Designing a minibinder against UPF0102 protein FHS56_000300

The target is UPF0102 protein FHS56_000300, from Cytophagales: MKKTSRQNGHRGEALAAAFLQQKGYRIEARNWRYGHYEIDLIARTGNLLVFVEVKSRRSTAFGFPEQFVSHAQAARIMEAAEAYILERAWCGNIRFDIIAIKLVSSGQHLIEHFEDVFS

The starting binder: SIDERIDELKEITLELADRVDELEEENPDDPDVMRKLDRLGRELLRAMVRLIRIRRNSGREDDDDAEADLEEILEELEELEEEVEEIEREVRRQ

Predicted starting complex, target first:
Amino acid sequence: MKKTSRQNGHRGEALAAAFLQQKGYRIEARNWRYGHYEIDLIARTGNLLVFVEVKSRRSTAFGFPEQFVSHAQAARIMEAAEAYILERAWCGNIRFDIIAIKLVSSGQHLIEHFEDVFS
Amino acid sequence: SIDERIDELKEITLELADRVDELEEENPDDPDVMRKLDRLGRELLRAMVRLIRIRRNSGREDDDDAEADLEEILEELEELEEEVEEIEREVRRQ
Repeated sequence: MKKTSRQNGHRGEALAAAFLQQKGYRIEARNWRYGHYEIDLIARTGNLLVFVEVKSRRSTAFGFPEQFVSHAQAARIMEAAEAYILERAWCGNIRFDIIAIKLVSSGQHLIEHFEDVFS
Repeated sequence: SIDERIDELKEITLELADRVDELEEENPDDPDVMRKLDRLGRELLRAMVRLIRIRRNSGREDDDDAEADLEEILEELEELEEEVEEIEREVRRQ
């Protein structure tokens, strides 16, 4: 089956979503927008709502997920998460996660899930 | 109100995060300064999460408990601001 160039632009997000679903999360939203900011994935497991930033690399770059966004941008993404919480009247627990996907030369990938990265 | 207090503290947190990012951009080659800035930025993000949790819990917590939590966050932000100002003075003396 052939992939289009547009489908390759979201490969990391799709891998992260599948990874979370295999861990028992339900994907509540993808690419949820608030103003100029976008939350890559919003997932749920029981009484826990998880806001996920997905980082993927195809290249030989070796950055780890802690180098994703500026502190100010992360704080504004958190405001987008608050907008989601209020819009859905969510009263359960919340968590902010990072999923890092490293695409290796064979077309394979390595996934790391960093839970509760801003606590 | 609690909502107004939360909005004020979020504004302070966002402004400090902008200043931390600016200092990081201006001083990429000083490892001691960069380490301090990274810690400050992470503490600011923790403050944001706490403010989100307080607002989400509005009406489920005692207002006195929420006010105490907000005062604690304010004190932490004031300490963080003093550290940011010290670094700004150090960088701009050169």

All structures here are computer models, and all binding effects are predicted from them rather than measured.

1. The first mutant changes the binder's K to R at position 10, L to P at 45 and I to V at 52. K10 forms salt bridges with target E79 and E82, L45 nestles among target H71, A74, A75, M78 and F118, and I52 meets target M78 and E82. The prediction is a severe impairment, so the starting binder remains the current lead. No reliable bound arrangement emerges; proline plausibly disrupts binder helix 2.

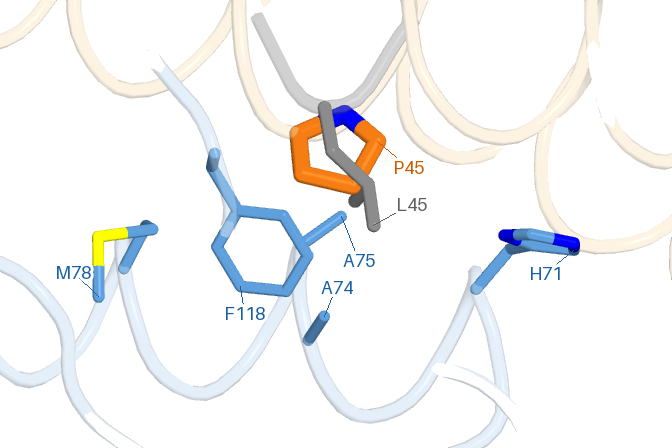
L to P at position 45 near target H71, M78 and F118, with the old side chain gray, the new one orange and target residues blue. The close-ups each come from a single predicted structure, whose polar contacts are dashed; the discussion ignores those that don't recur across predictions.

2. Next come E to Y at position 24, I to F at 52 and R to S at 56. E24 grazes target H71, I52 lies against target M78 and E82, and R56 contacts target I85, C91 and the G92 backbone. Relative to the current lead, predicted binding deteriorates sharply. Y24 rests on H71, but S56 has no lasting contact, and neither F52 nor binder L45 packs against M78. Uncovering that methionine may be costly.

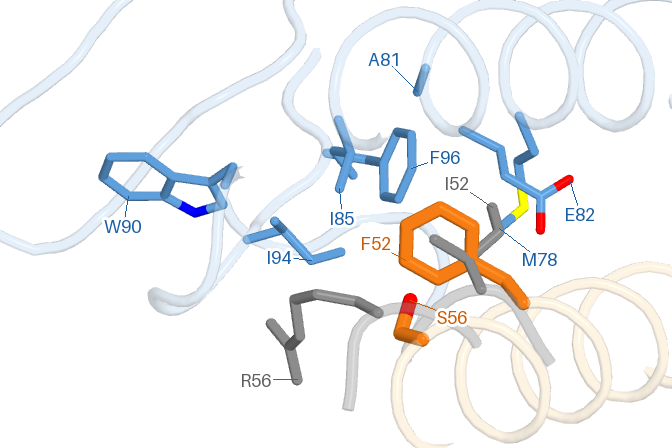
I to F at position 52 and R to S at 56, with target M78, E82, I85 and I94.

3. This mutant has L to M at position 14 and G to K at 41. L14 rests on target A75 and R76, while G41 skims target H71. The pair renders the binder far less potent in the prediction. No dependable complex is modelled, so contacts cannot explain why.

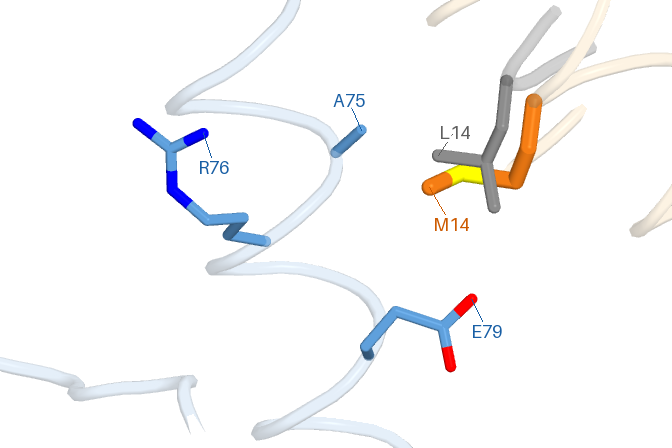
L to M at position 14, with target A75, R76 and E79.

4. Consider L to F at position 14 and R to A at 56. L14 covers target A75 and R76, and R56 reaches target I85, C91 and G92. The mutant's computed affinity comes out ahead, and it becomes the current lead. F14 extends its packing to target E79, while A56 makes only glancing contacts and binder D18 loses its salt bridge to target R76. The ring's broader surface may outweigh these losses, although neither mutation is tested alone.

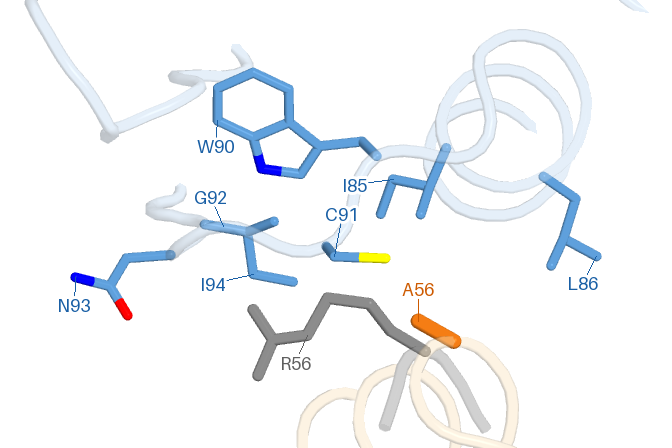
R to A at position 56, with target I85, W90, C91 and G92.

5. Helix 1 receives K to Q at position 10 and D to E at 18. K10 pairs with target E79 and E82, and D18 brushes target A72. Predicted binding is on par with that of the current lead, which stays. Q10 hydrogen-bonds to E82, E18 remains peripheral, and binder R55 gains packing against E82. These contacts may offset the lost salt bridges.

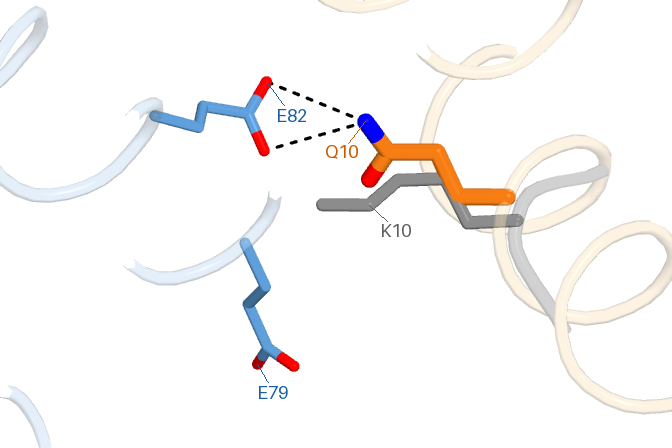
K to Q at position 10, with target E79 and E82.

6. Now take D to W at position 21, D to Q at 38 and R to H at 55. D21 sits against target S70 and hydrogen-bonds to target H71 and A72, D38 grazes target Q67 and H71, and R55 pairs with target E82. Predicted affinity decreases greatly. Q38 reaches target E66 and H55 contacts target E82 and L86, but W21 scarcely meets H71. Aspartate probably caps the start of the target helix, accepting backbone hydrogen bonds as tryptophan cannot.

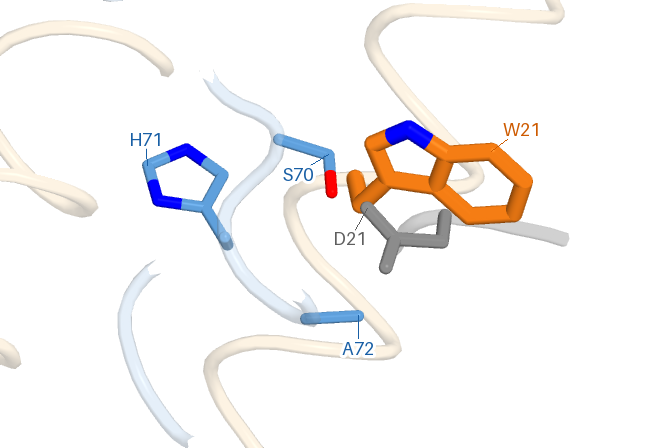
D to W at position 21, with target S70, H71 and A72.

7. The mutations are R to L at position 42 and V to T at 91. R42 lightly touches target H71, and V91, in binder helix 3, has no regular partner on the target. The prediction is a probable wash, and neither is kept. L42 meets target F118 while T91 stays out of the interface, so the added nonpolar contact seems insufficient here.

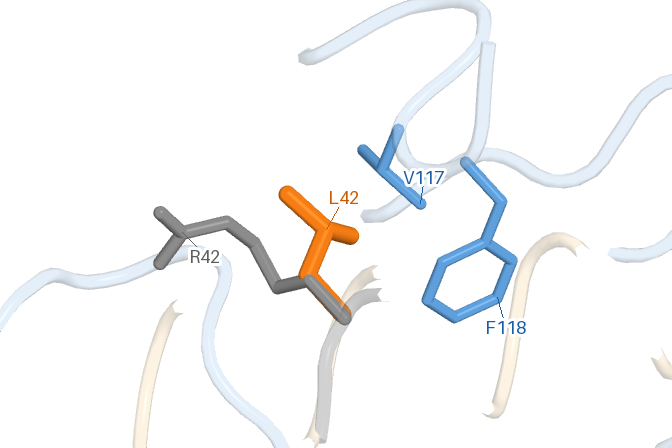
R to L at position 42, with target V117 and F118.

8. This mutant combines G to Y at position 41, V to Y at 49 and A to V at 56. G41 skims target H71, V49 lies on target M78, F96 and F118, and A56 brushes target I85, L86 and W90. Against the current lead, modelled binding deteriorates badly. Y41 meets H71 and V56 gains packing, but Y49 trades M78 and F118 for target S119. Binder F14, A17 and D21 all lose contacts, suggesting that the combined bulk displaces helix 1.

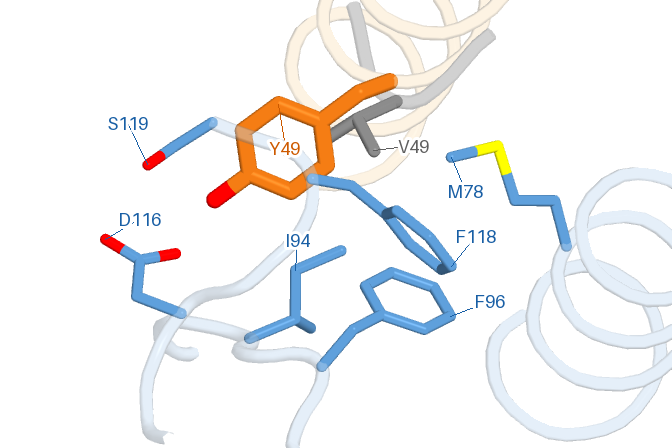
V to Y at position 49, with target M78, F96, F118 and S119.

9. Helix 2 takes M to E at position 48, V to W at 49 and R to H at 55. M48 touches target M78, V49 covers target M78, F96 and F118, and R55 pairs with target E82. The binder is predicted to be neither more nor less potent, so the current lead stands. W49 spreads further, onto target F51, A81, I94 and R95, and H55 hydrogen-bonds to E82. However, E48 approaches the like charge of target E79 and binder helix 1 loses packing, so gains and costs may cancel.

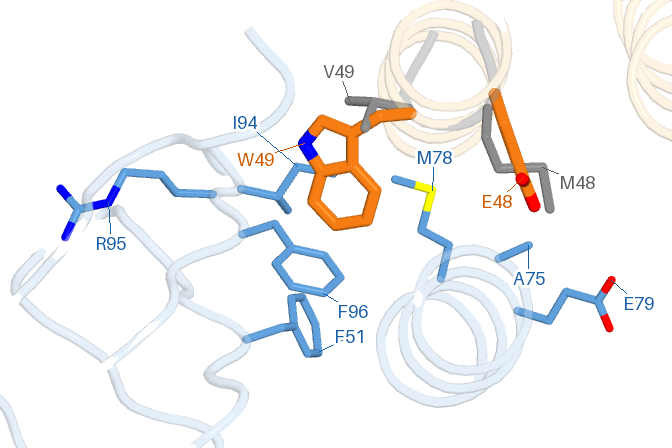
V to W at position 49 and M to E at 48, with target F51, M78, E79 and F96.

10. Next are L to I at position 45 and R to A at 55. L45 sits among target H71, A74, A75, M78 and F118, and R55 bridges to target E82. Computed affinity comes out far behind the current lead's. I45 keeps the same neighbours, but A55 cannot form the salt bridge, and binder K10 loses its bridge to target E79. Weaker charge pairing and isoleucine's different branching could both contribute.

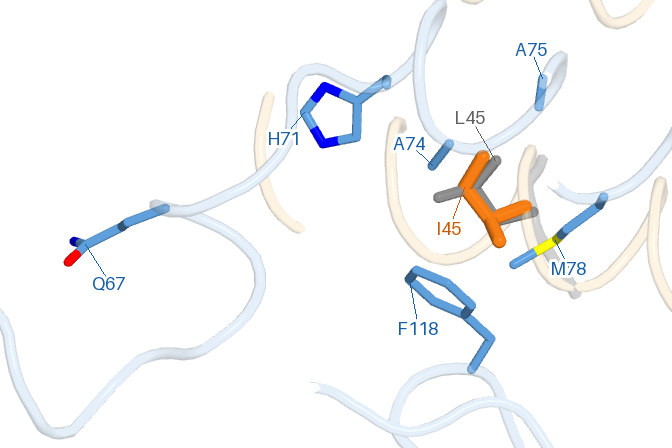
L to I at position 45, with target H71, A74, A75, M78 and F118.

11. Consider V to R at position 20 and R to K at 60. V20 grazes target H71, and R60, in a binder loop, rests on target C91. Binding is expected to be much worse than that of the current lead. K60 keeps its contact, while R20 presses on H71 and binder D21 loses a hydrogen bond to that histidine. Arginine may be crowding the aspartate.

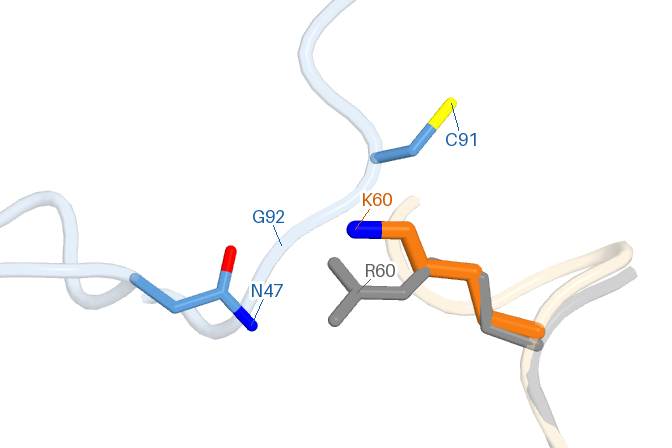
R to K at position 60 near target C91 and G92, with the old binder laid onto the new pose.

12. This mutant carries A to V at position 17, R to Q at 46 and V to I at 49. A17 faces target H71 and A72, R46 hydrogen-bonds to the backbone of target S119, and V49 covers target M78, F96 and F118. Predicted affinity increases, and all three mutations enter the current lead. V17 keeps the same partners, Q46 touches the target only lightly, and I49 stays on M78 and F96. No new contact explains the gain, though slightly larger nonpolar side chains may fill space better.

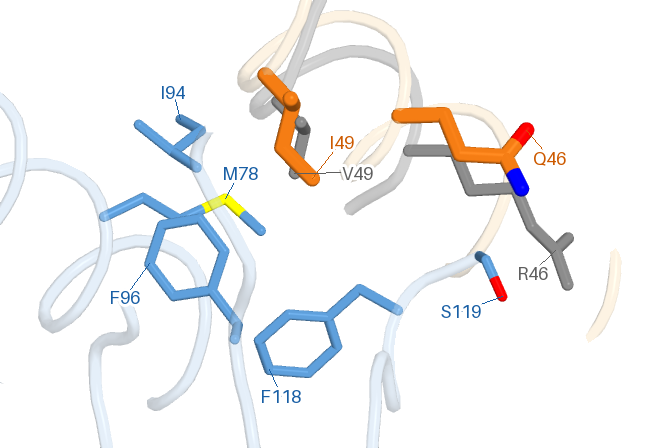
V to I at position 49 and R to Q at 46, with target M78, F96, F118 and S119.

13. Now take E to R at position 24 and L to K at 45. E24 brushes target H71, and L45 occupies the target patch of H71, A74, A75, M78 and F118. The prediction is a major impairment. R24 remains marginal, K45 loses H71 and A75, and binder D21 loses a hydrogen bond to H71. Burying a charge in this largely nonpolar patch is a likely cost.

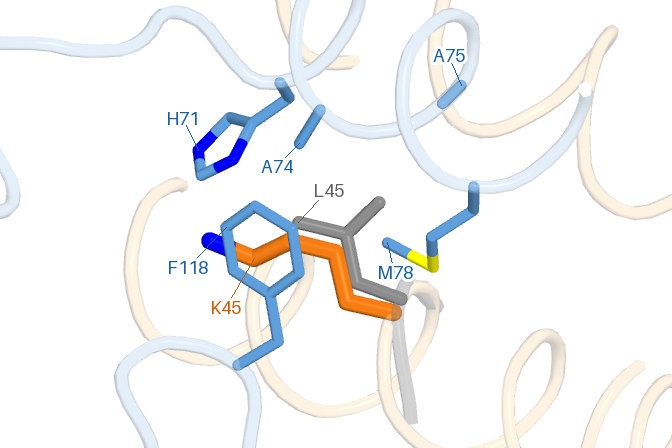
L to K at position 45, with target H71, A74, A75, M78 and F118.

14. The mutations are I to F at position 49, A to W at 56 and R to V at 60. I49 lies on target M78 and F96, A56 skims the target around I85 and W90, and R60 meets target C91. Relative to the current lead, computed binding deteriorates steeply. W56 gains packing on target I85, W90 and I94, but F49 leaves M78, V60 disengages, and binder L45 loses target F118. The new peripheral contacts may come at the expense of central ones.

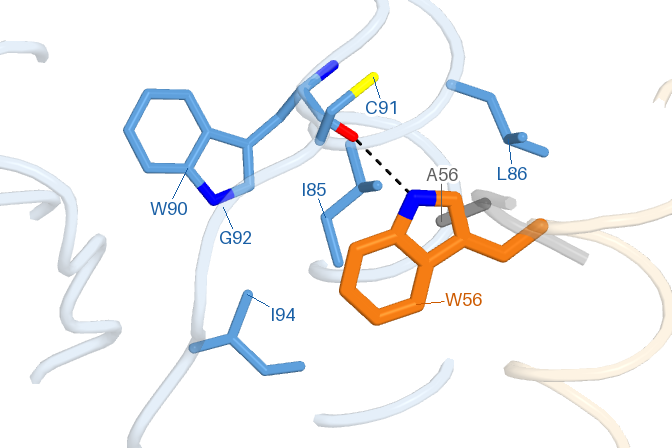
A to W at position 56, with target I85, W90 and I94.

15. This mutant joins R to L at position 42, R to L at 53 and V to T at 91. R42 grazes target H71, R53 lies against target I94 and hydrogen-bonds to its backbone, and V91 is outside the interface. These mutations are predicted to make the binder more potent, and they enter the current lead. L42 meets target F118, and L53 keeps the I94 packing without the hydrogen bond. The other two mutations are neutral in mutant 7, which points to L53 suiting its nonpolar partner, although the lead has changed in between.

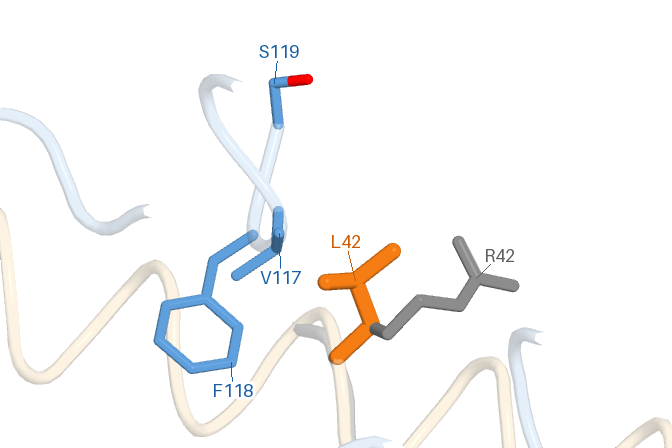
R to L at position 42, with target V117, F118 and S119.

16. Next come V to I at position 17, L to F at 45 and R to V at 55. V17 touches target H71 and A72, L45 fills the patch around target A75 and M78, and R55 engages target E82 and L86. Modelled affinity comes out far behind the current lead's. I17 only brushes H71, F45 loses A75, and V55 retains just L86. Overfilling near H71 and the missing salt bridge are both plausible causes.

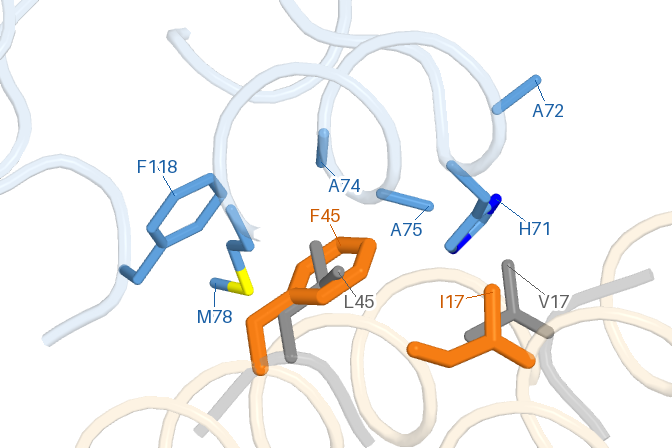
L to F at position 45 and V to I at 17, with target H71, A72, A75 and M78.

17. Consider K to I at position 10, D to A at 38 and L to E at 45. K10 pairs with target E79 and E82, D38 skims target H71, and L45 spans target H71, A74, A75, M78 and F118. Predicted binding is worse than that of the current lead. I10 forms no salt bridges, A38 stays marginal, and E45 hydrogen-bonds to H71 but loses A75. That bond may only partly repay the cost of burying a carboxylate.

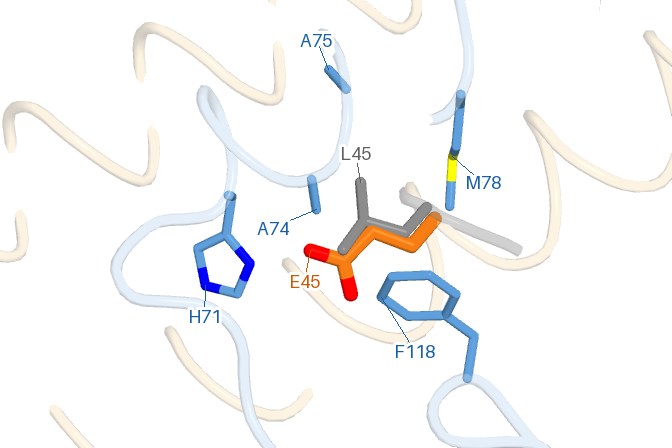
L to E at position 45, with target H71, A74, A75, M78 and F118.

The best design is mutant 15, which carries F14, V17, L42, Q46, I49, L53, A56 and T91. Its interface is modelled with confidence, and it is predicted to bind far better than the starting binder.

Its sequence: SIDERIDELKEITFELVDRVDELEEENPDDPDVMRKLDRLGLELLQAMIRLILIRANSGREDDDDAEADLEEILEELEELEEEVEEIERETRRQ

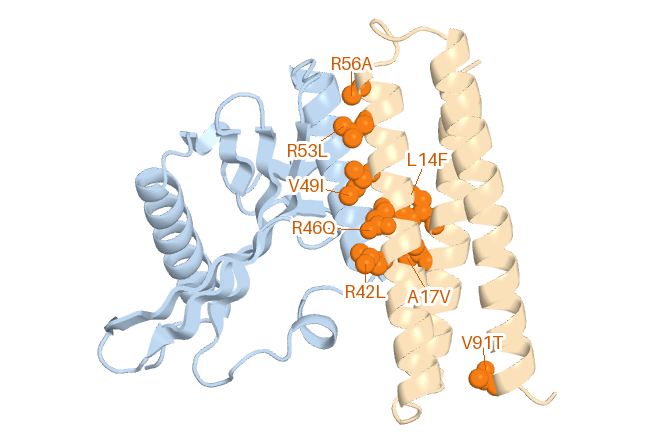
The final complex, with the target pale blue, the binder pale orange and side chains that differ from the start as orange spheres.

The predictions favor a nonpolar face on binder helix 2, where L42, L45, M48, I49, I52 and L53 together cover target M78, I94, F96 and F118. Leucine is the safest choice at position 45: every mutant replacing it fares worse, though each has other mutations too. Position 49 suits isoleucine and can accommodate tryptophan, whereas the mutants with tyrosine or phenylalanine there do poorly. On helix 1, the favored design places aromatic F14 over target A75 and E79, and compact V17 against target H71 and A72.

Around this core, the predictions favor aspartate at binder position 21 for hydrogen bonds to target H71 and A72, and positive side chains at 10 and 55 facing target E79 and E82. Glutamine at 10 and histidine at 55 each appear in a mutant that holds level, so a neutral hydrogen-bond donor may suffice, and alanine is enough at 56. Since the mutations come in groups, the cautions are inferences: avoid proline or charge at binder position 45, nonpolar replacements at 10 and 55, and bulky residues at 20, 21 or 41, beside target H71.